Fitting a helical minibinder to a polyketide cyclase

This site on a polyketide cyclase from Gammaproteobacteria poses a mixed chemical problem. Leucines, methionines and aromatic rings offer an oily surface, but positively charged arginines lie alongside them. A binder has to cover the first while accommodating the second.

Target sequence: MPAFIACSDRVEIDAPQQLVWNILYDVRHYPEWNPFTERVITDFKPGSAVELHVHLPRRGTRLQREFITLLKPPTQMEWGMHMISEHWLKARRLQTIDIISPERCCYHTEDHITGLLAPLVRWLFRQPMIDGFNAMAYALKQKAEADYRRISQRDNAKAYS

Starting binder sequence: GNIEEPLDFIRWFLEEAREYLADEAEDDDDDDDDEDDDDDDDDDDDDDGDAKMILKALKMLKRLEKEYEAEEEREERGERHR

Backbone model:
């Protein structure tokens, strides 16, 4: 069965894993920082719907409905869908945060596409997906590190005497 | 109905492929060999198989479109009477 994976860089983030998770889980604020999934509406309950506003470089913004397939705080979340049938097209988008130390982690995301239409999806969308995933991953790094610096500066100011 | 949702997806996918080709193409003359859909079951490769796989997937998708259109017509004629 045809299949491919579109995967982001593995992006090291100088912030705690839980802080990065909280940013990912706070979908209400995605329009403020997330250049790829510009808006996400979900309650994160198992099997619940996910409304996605996805910006793919060079292809514009699309509305997509998917569903929650995995939620393992603070490490992984996944959503996915199928069209026609799973034999024709199945997609699973996994986001992973691996802990490196208490103040450092690594983020990456991957979309696993399978089915008879996978070669066509690869041809049309693979590179825009990778580019969008990377745009998101580096934006997440910037936001998490900025938030963590603010927390650290506040704590240092309190402890200076 | 269920069949119409898959048909909408198929039509959208075919339109995306057409738009992508229009944006990338400077030679625009290869659009009519999709009309002949009974002779392309041979998967003989050219060793540069990406284009052949894509064309095969497009042909499969067009056949599926026709199947869903035929099913939609049977349902509209009321073969089940509701």
């Amino acid at each position: 069965m045809p299949a491919f994976i579109a995967c982001s860089d593995r992006v090291e983030i100088d912030a705690p894993q839980q802080l990065v998770w909280n940013i990912l889980y706070d979908v209400r604020h995605y329009p403020e920082w997330n250049p790829f999934t510009e808006r996400v509406i979900t309650d994160f309950k198992p099997g619940s719907a996910v409304e996605l506003h996805v910006h793919l470089p060079r292809r514009g913004t699309r509305l997509q409905r998917e569903f929650i397939t995995l939620l393992k705080p603070p490490t992984q979340m996944e959503w996915g869908m199928h069209m026609i049938s799973e034999h024709w097209l199945k997609a699973r988008r996994l986001q992973t945060i691996d802990i490196i130390s208490p103040e450092r982690c690594c983020y990456h995301t991957e979309d696993h596409i399978t089915g008879l239409l996978a070669p066509l999806v690869r041809w049309l969308f693979r590179q825009p997906m990778i580019d969008g995933f990377n745009a998101m991953a580096y934006a997440l790094k910037q936001k998490a590190e900025a938030d963590y610096r603010r927390i650290s500066q506040r704590d240092n100011a309190k402890a200076y005497s | 109905g269920n069949i119409e949702e898959p048909l909408d997806f198929i039509r959208w996918f075919l339109e995306e492929a057409r738009e992508y080709l229009a944006d990338e193409a400077e030679d625009d003359d290869d659009d009519d060999d999709d009309e002949d859909d009974d002779d392309d079951d041979d998967d003989d490769d050219d060793d540069d198989g990406d284009a052949k796989m894509i064309l095969k997937a497009l042909k499969m998708l067009k056949r599926l479109e026709k199947e869903y259109e035929a099913e939609e017509e049977r349902e509209e004629r009321g073969e089940r009477h509701r």

The 82-residue binder meets the site with two helices. Each variant carries one swap and is compared with the working design, the best found up to that point. Nothing here is measured: all structures and binding effects are computational predictions.

1. What happens on changing methionine 60 to phenylalanine? This residue in binder helix 2 rests against the target's loop residues Trp88 and Leu116. Result: Predicted affinity falls sharply, and no reliable binding arrangement emerges. A rigid ring may not fit where methionine can bend.

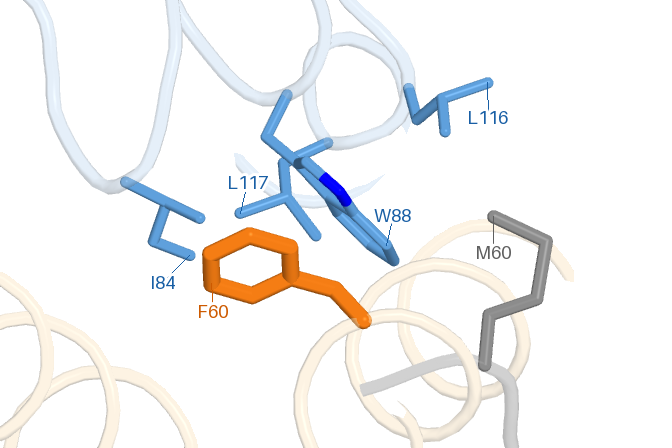
Methionine 60 to phenylalanine, overlaid on the earlier pose near target Ile84, Trp88, Leu116 and Leu117, with the old side chain gray, the new one orange and target residues blue. Each close-up shows one of several predicted models, with close polar atoms joined by dashes; the text goes by what most predictions agree on, which may be fewer bonds.

2. How does aspartate 50 to leucine fare? The aspartate, in helix 2, only grazes target Arg122. Result: The variant ranks far worse, and its placement is uncertain. Losing a negative charge near the arginine may matter, though so faint a contact hardly explains the drop.

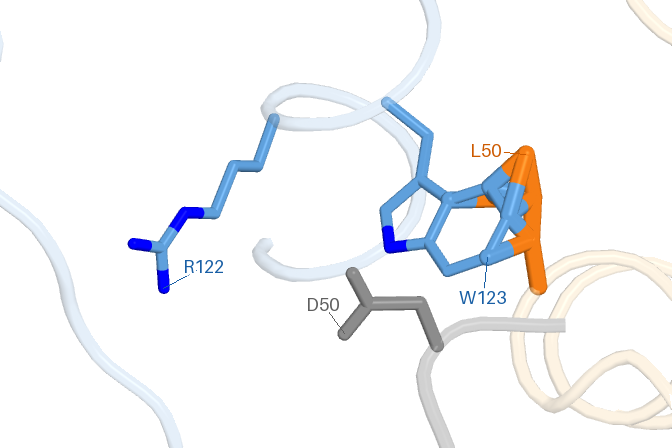
Aspartate 50 to leucine, with target Arg122 and Trp123.

3. What does leucine 21 to isoleucine do? In helix 1, the leucine lies against target Trp123. Result: Predicted affinity is about the same, and the swap is not kept. Isoleucine still meets Trp123, while binder Asp50 gains a salt bridge to target Arg122. The two equally sized oily side chains seem to serve alike.

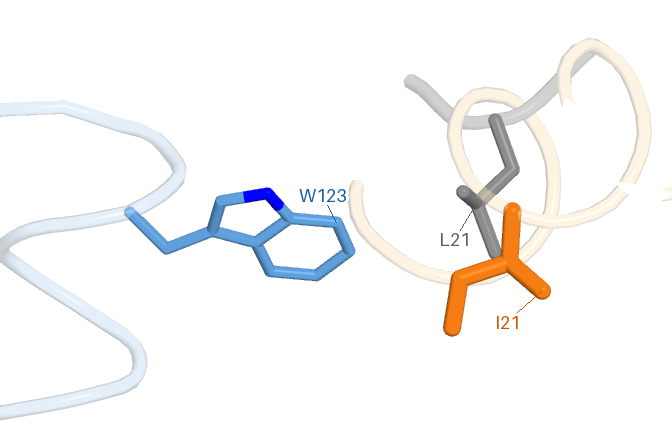
Leucine 21 to isoleucine, with target Trp123.

4. What follows from tyrosine 68 to phenylalanine? The binder's tyrosine, in helix 2, just brushes target Ile84. Result: Predicted affinity decreases greatly, with no dependable model of the complex. Only a hydroxyl group is removed, and the contacts do not explain why it should matter so much.

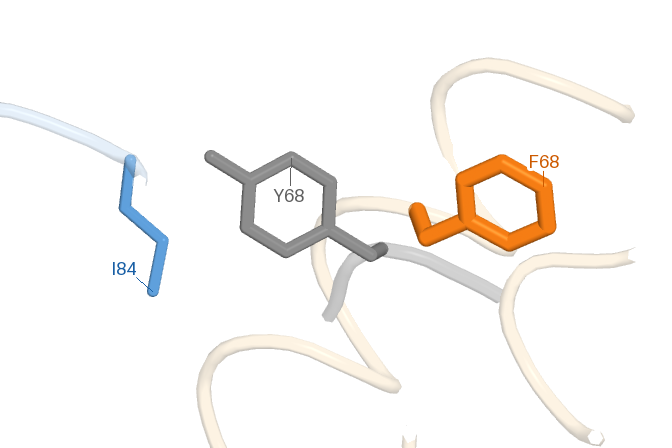
Tyrosine 68 to phenylalanine, overlaid on the earlier pose beside target Ile84.

5. How about glutamate 16 to aspartate? From helix 1, the glutamate forms a salt bridge with Arg59 on a target strand. Result: This variant ranks much worse and cannot be placed with confidence. The charge is preserved, but a side chain one carbon shorter may not reach the arginine. Aspartate also tends to suit helices less well.

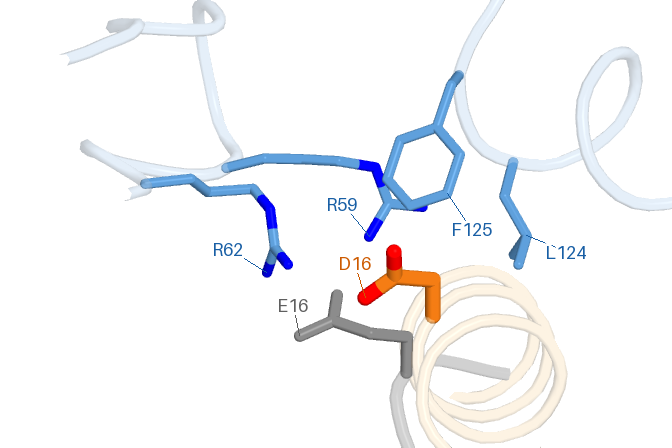
Glutamate 16 to aspartate, overlaid on the earlier pose near target Arg59, Arg62, Leu124 and Phe125.

6. What is the effect of phenylalanine 13 to methionine? The ring projects from helix 1 into the target's Leu120, Val121, Leu124 and Phe125. Result: Predicted affinity falls steeply, leaving the binding mode unresolved. Oiliness alone is apparently not enough, and the slender, flexible methionine may have the wrong shape.

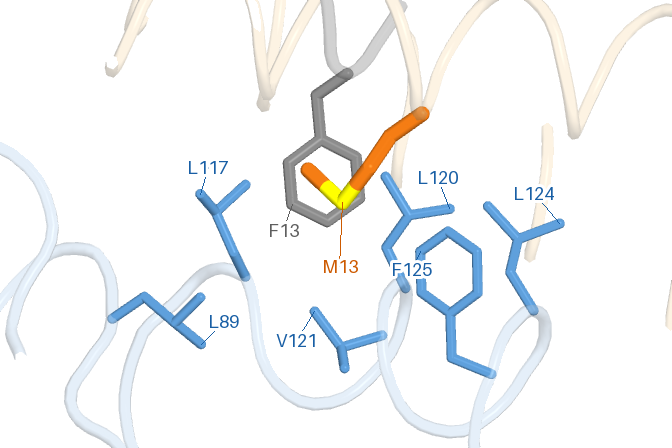
Phenylalanine 13 to methionine, with target Leu89, Leu117, Leu120, Val121, Leu124 and Phe125.

7. And phenylalanine 13 to aspartate? This replaces the same binder ring, which sits among target Leu120, Val121, Leu124 and Phe125. Result: The variant ranks far worse, with no trustworthy placement. Burying a charge among nonpolar side chains would strip away its water without supplying a partner, a likely reason for the loss.

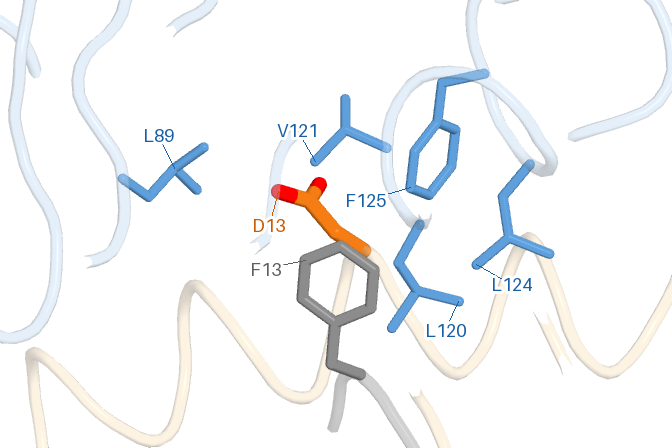
Phenylalanine 13 to aspartate, overlaid on the earlier pose near target Leu89, Leu120, Val121, Leu124 and Phe125.

8. What comes of leucine 21 to phenylalanine? The binder's leucine leans on target Trp123. Result: There is a large decrease in predicted affinity, and the complex is no longer well defined. Aromatic rings can stack favorably, but this spot may lack room for a broad, stiff one.

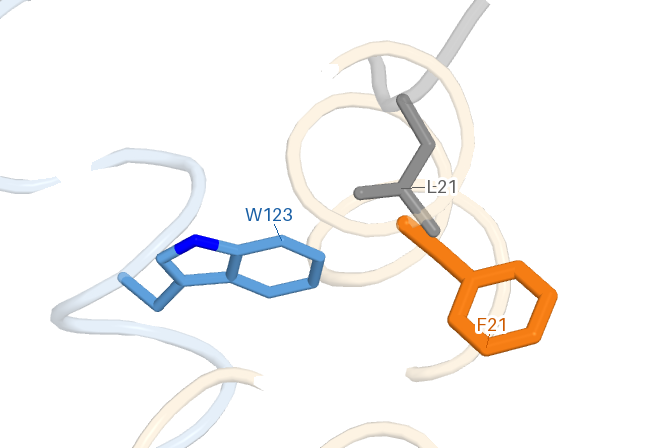
Leucine 21 to phenylalanine, overlaid on the earlier pose beside target Trp123.

9. How does leucine 64 to tyrosine compare? This helix 2 leucine touches the target's loop residues Ile84 and Trp88. Result: It ranks much worse, and no convincing pose appears. The tyrosine ring may crowd the loop.

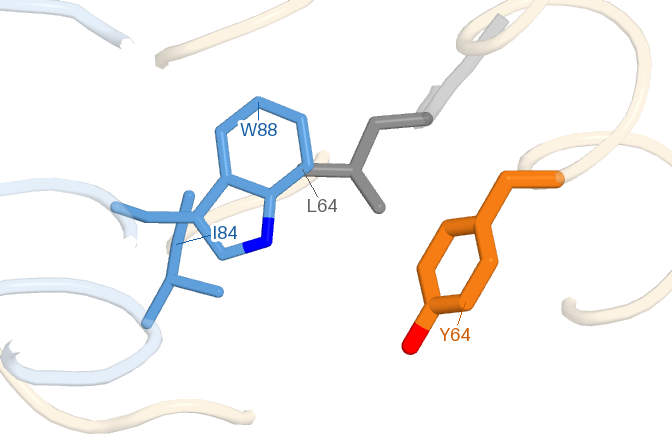
Leucine 64 to tyrosine, overlaid on the earlier pose near target Ile84 and Trp88.

10. What about leucine 64 to alanine? Again the binder residue replaced is the one against target Ile84 and Trp88. Result: Predicted affinity falls a long way, and the binder's position is in doubt. A lone methyl group is probably too short to cover those side chains.

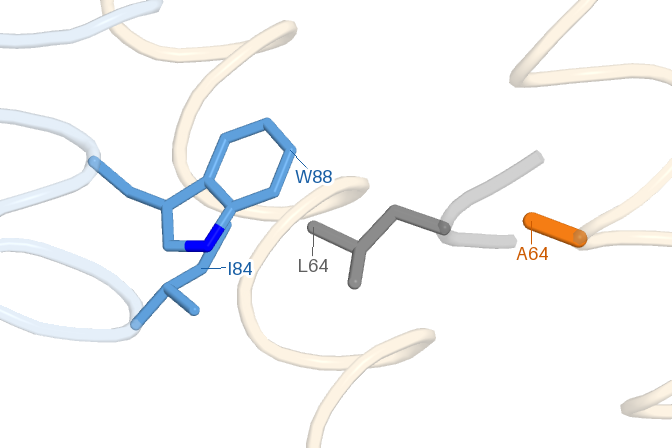
Leucine 64 to alanine, overlaid on the earlier pose near target Ile84 and Trp88.

11. What does tryptophan 12 to glutamine bring? The helix 1 tryptophan lies against target Arg62 and Phe125. Result: The variant ranks far worse, without a reliable bound structure. Tryptophan offers a broad face that suits both arginine and aromatic neighbors, and the smaller, polar glutamine probably cannot stand in for it.

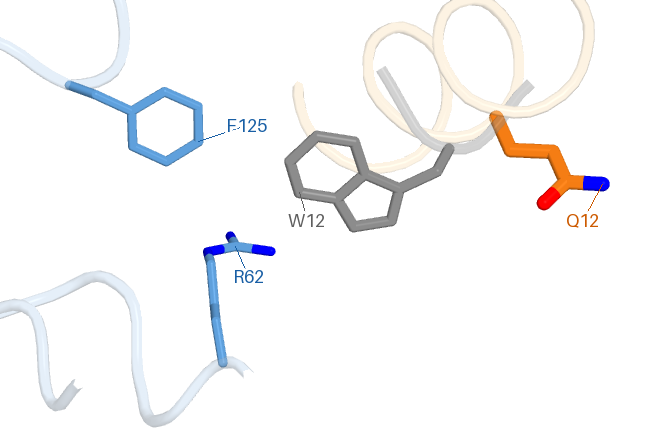
Tryptophan 12 to glutamine, with target Arg62 and Phe125.

12. What happens with leucine 64 to lysine? The binder's leucine contacts target Ile84 and Trp88. Result: Predicted affinity rises, and this becomes the working design. Lysine keeps both contacts, while binder Glu5 now reaches target Met83 and binder Glu16 reaches target Phe125. Its flexible carbon chain may provide the coverage alanine lacks without tyrosine's bulk, leaving the charged tip near water or the Trp88 ring.

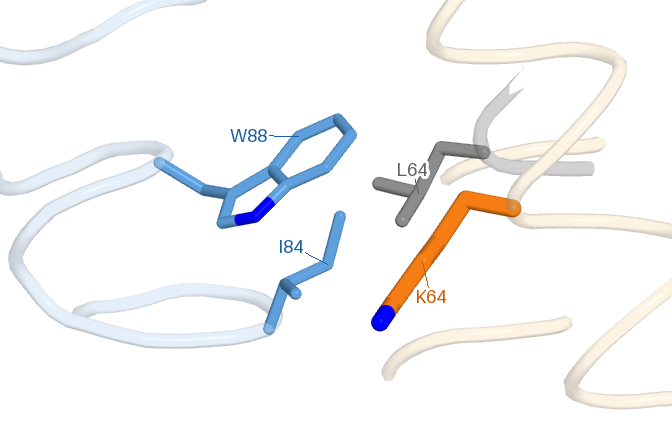
Leucine 64 to lysine, with target Ile84 and Trp88.

13. How does alanine 57 to isoleucine fare? The alanine, in helix 2, touches target Leu120. Result: The variant ranks better, so Ile57 joins Lys64 in the working design. Isoleucine holds on to Leu120 and also reaches target Pro119. The larger oily side chain probably fills space that alanine leaves open against the target helix.

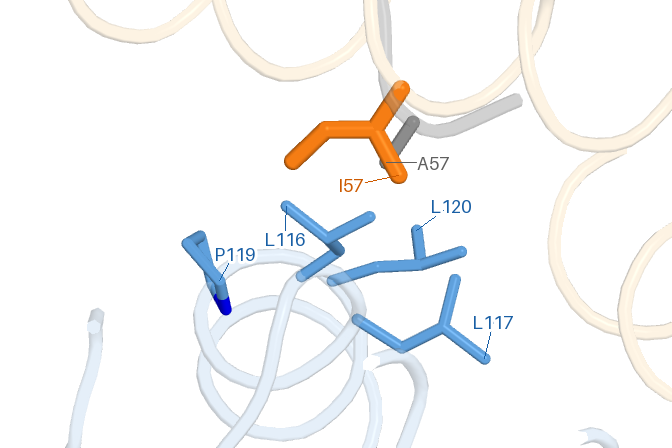
Alanine 57 to isoleucine, with target Leu116, Leu117, Pro119 and Leu120.

14. What follows from isoleucine 54 to methionine? In the working design, this helix 2 residue meets target Leu120 and Trp123. Result: Predicted affinity holds roughly steady, and Ile54 stays. Methionine makes the same contacts, although binder Phe13 loses touch with target Leu117. Either nonpolar shape seems adequate here.

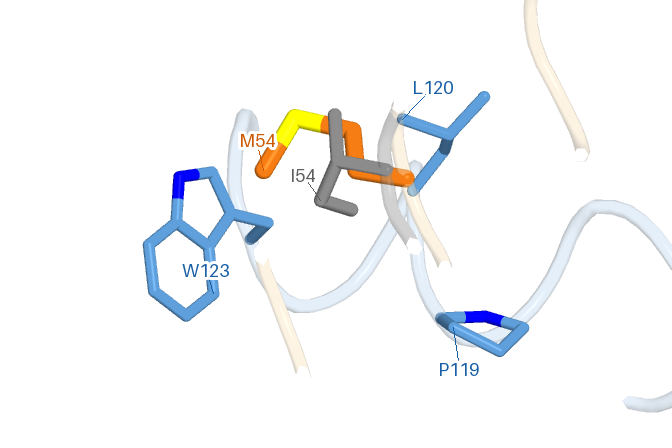
Isoleucine 54 to methionine, with target Pro119, Leu120 and Trp123.

15. What does leucine 21 to arginine do? The binder's leucine still rests on target Trp123. Result: The two rank about equally, so the swap is set aside. Arginine also lies against Trp123; elsewhere, binder Ile54 picks up target Pro119 and binder Phe13 loses target Leu124. Unlike phenylalanine, arginine may be flexible enough to follow the ring while leaving its charge in water.

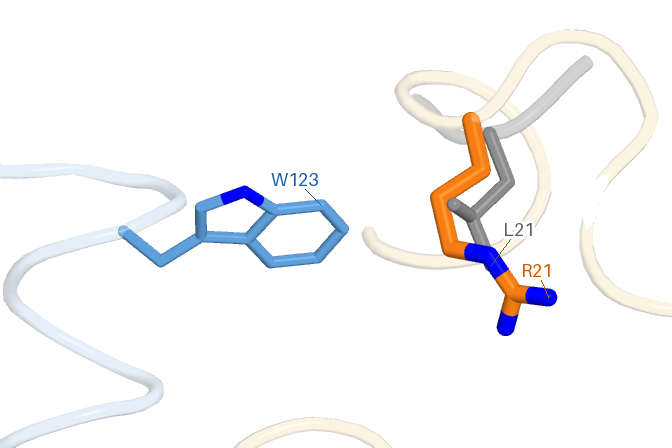
Leucine 21 to arginine, with target Trp123.

16. How about isoleucine 54 to serine? The binder's isoleucine covers part of target Leu120 and Trp123. Result: Predicted affinity decreases, and Ile54 is retained. Serine touches both residues and adds a hydrogen bond to the backbone of target Pro119. Binder Glu16 and Asp50 gain salt bridges to target Arg62 and Arg122, respectively, and binder Phe9 meets target Leu117. However, binder Glu5, Ile10 and Met60 part from target Met83, Ile84 and Leu116, respectively. The new polar bonds apparently do not repay the loss of oily bulk and packing.

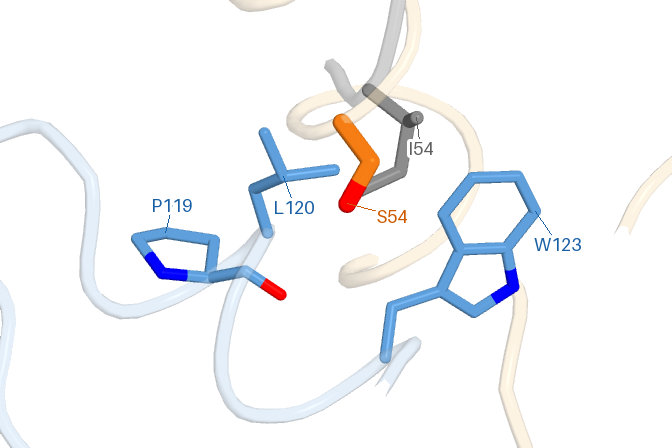
Isoleucine 54 to serine, with target Pro119, Leu120 and Trp123.

17. What is the effect of phenylalanine 13 to leucine? The binder's ring now contacts target Leu117, Leu120, Val121, Leu124 and Phe125. Result: Predicted affinity increases, and Leu13 enters the working design. Of those partners, leucine keeps only Phe125, so its contacts do not explain the gain. A compact, branched side chain may let the helices settle more comfortably while holding its shape better than methionine. That earlier swap was made before Lys64 and Ile57 were present, so the comparison is imperfect.

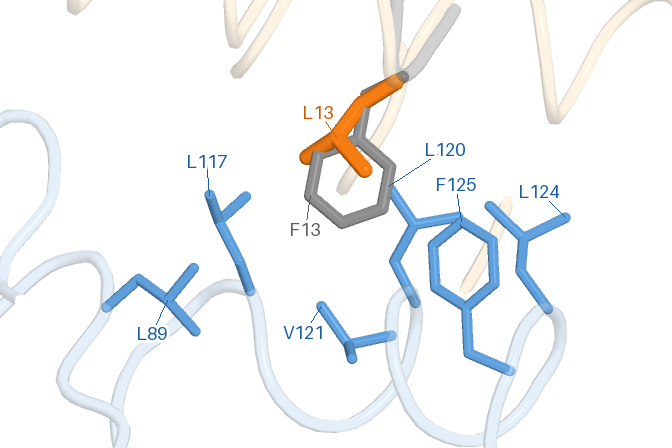
Phenylalanine 13 to leucine, with target Leu89, Leu117, Leu120, Val121, Leu124 and Phe125.

18. What comes of tyrosine 20 to lysine? This helix 1 tyrosine lies against target Arg59, Trp123 and Leu124. Result: Predicted affinity is essentially unchanged, and Tyr20 remains. Lysine keeps Trp123 and Leu124 but not Arg59, while binder Glu16 gains a contact with Leu124 and binder Ala17 loses one. Lysine's carbon chain seems able to replace much of the ring's packing.

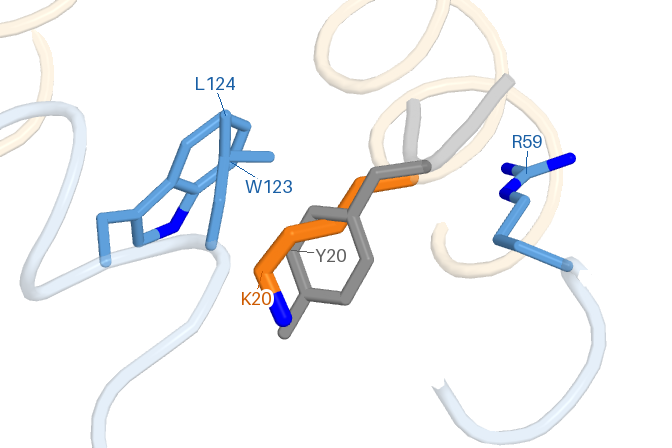
Tyrosine 20 to lysine, with target Arg59, Trp123 and Leu124.

The best design overall is variant 17, which combines leucine 64 to lysine, alanine 57 to isoleucine and phenylalanine 13 to leucine. It ranks far better than the starting binder, and its interface is predicted with confidence.

Final binder sequence: GNIEEPLDFIRWLLEEAREYLADEAEDDDDDDDDEDDDDDDDDDDDDDGDAKMILKILKMLKRKEKEYEAEEEREERGERHR

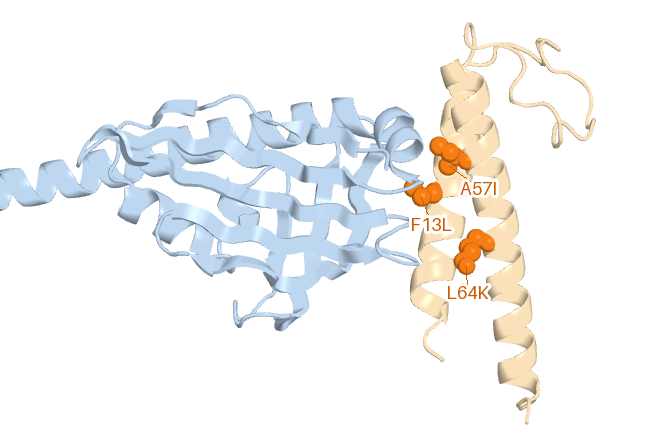
The final complex, with the target pale blue, the binder pale orange and the side chains that differ from the start as orange spheres.

What does this target want from a binder? The predictions favor well-fitted nonpolar side chains over its helical patch, from Leu117 to Phe125. On binder helix 2, that means isoleucine at 57 against target Pro119 and Leu120, and isoleucine or methionine at 54 against Leu120 and Trp123. On helix 1, they favor leucine at 13 beside target Phe125, tryptophan at 12 against Phe125 and Arg62, and glutamate at 16 to reach Arg59. Along the target's Ile84 and Trp88, they favor long, flexible chains: methionine at binder position 60 and lysine at 64. Binder Phe9, Ile10, Met53, Leu58 and Leu61 add oily contacts, but their roles are untested.

Near target Trp123 there is some latitude, with tyrosine or lysine ranking alike at binder position 20, and leucine, isoleucine or arginine at 21. The predictions argue against the aromatic swaps tried at 21, 60 and 64, against shortening 12, 16, 54 or 64 as done here, and against methionine or aspartate at 13. They also favor keeping binder Asp50 and Tyr68 despite their faint contacts. Throughout, the computed preference appears to follow fit more closely than the number of contacts.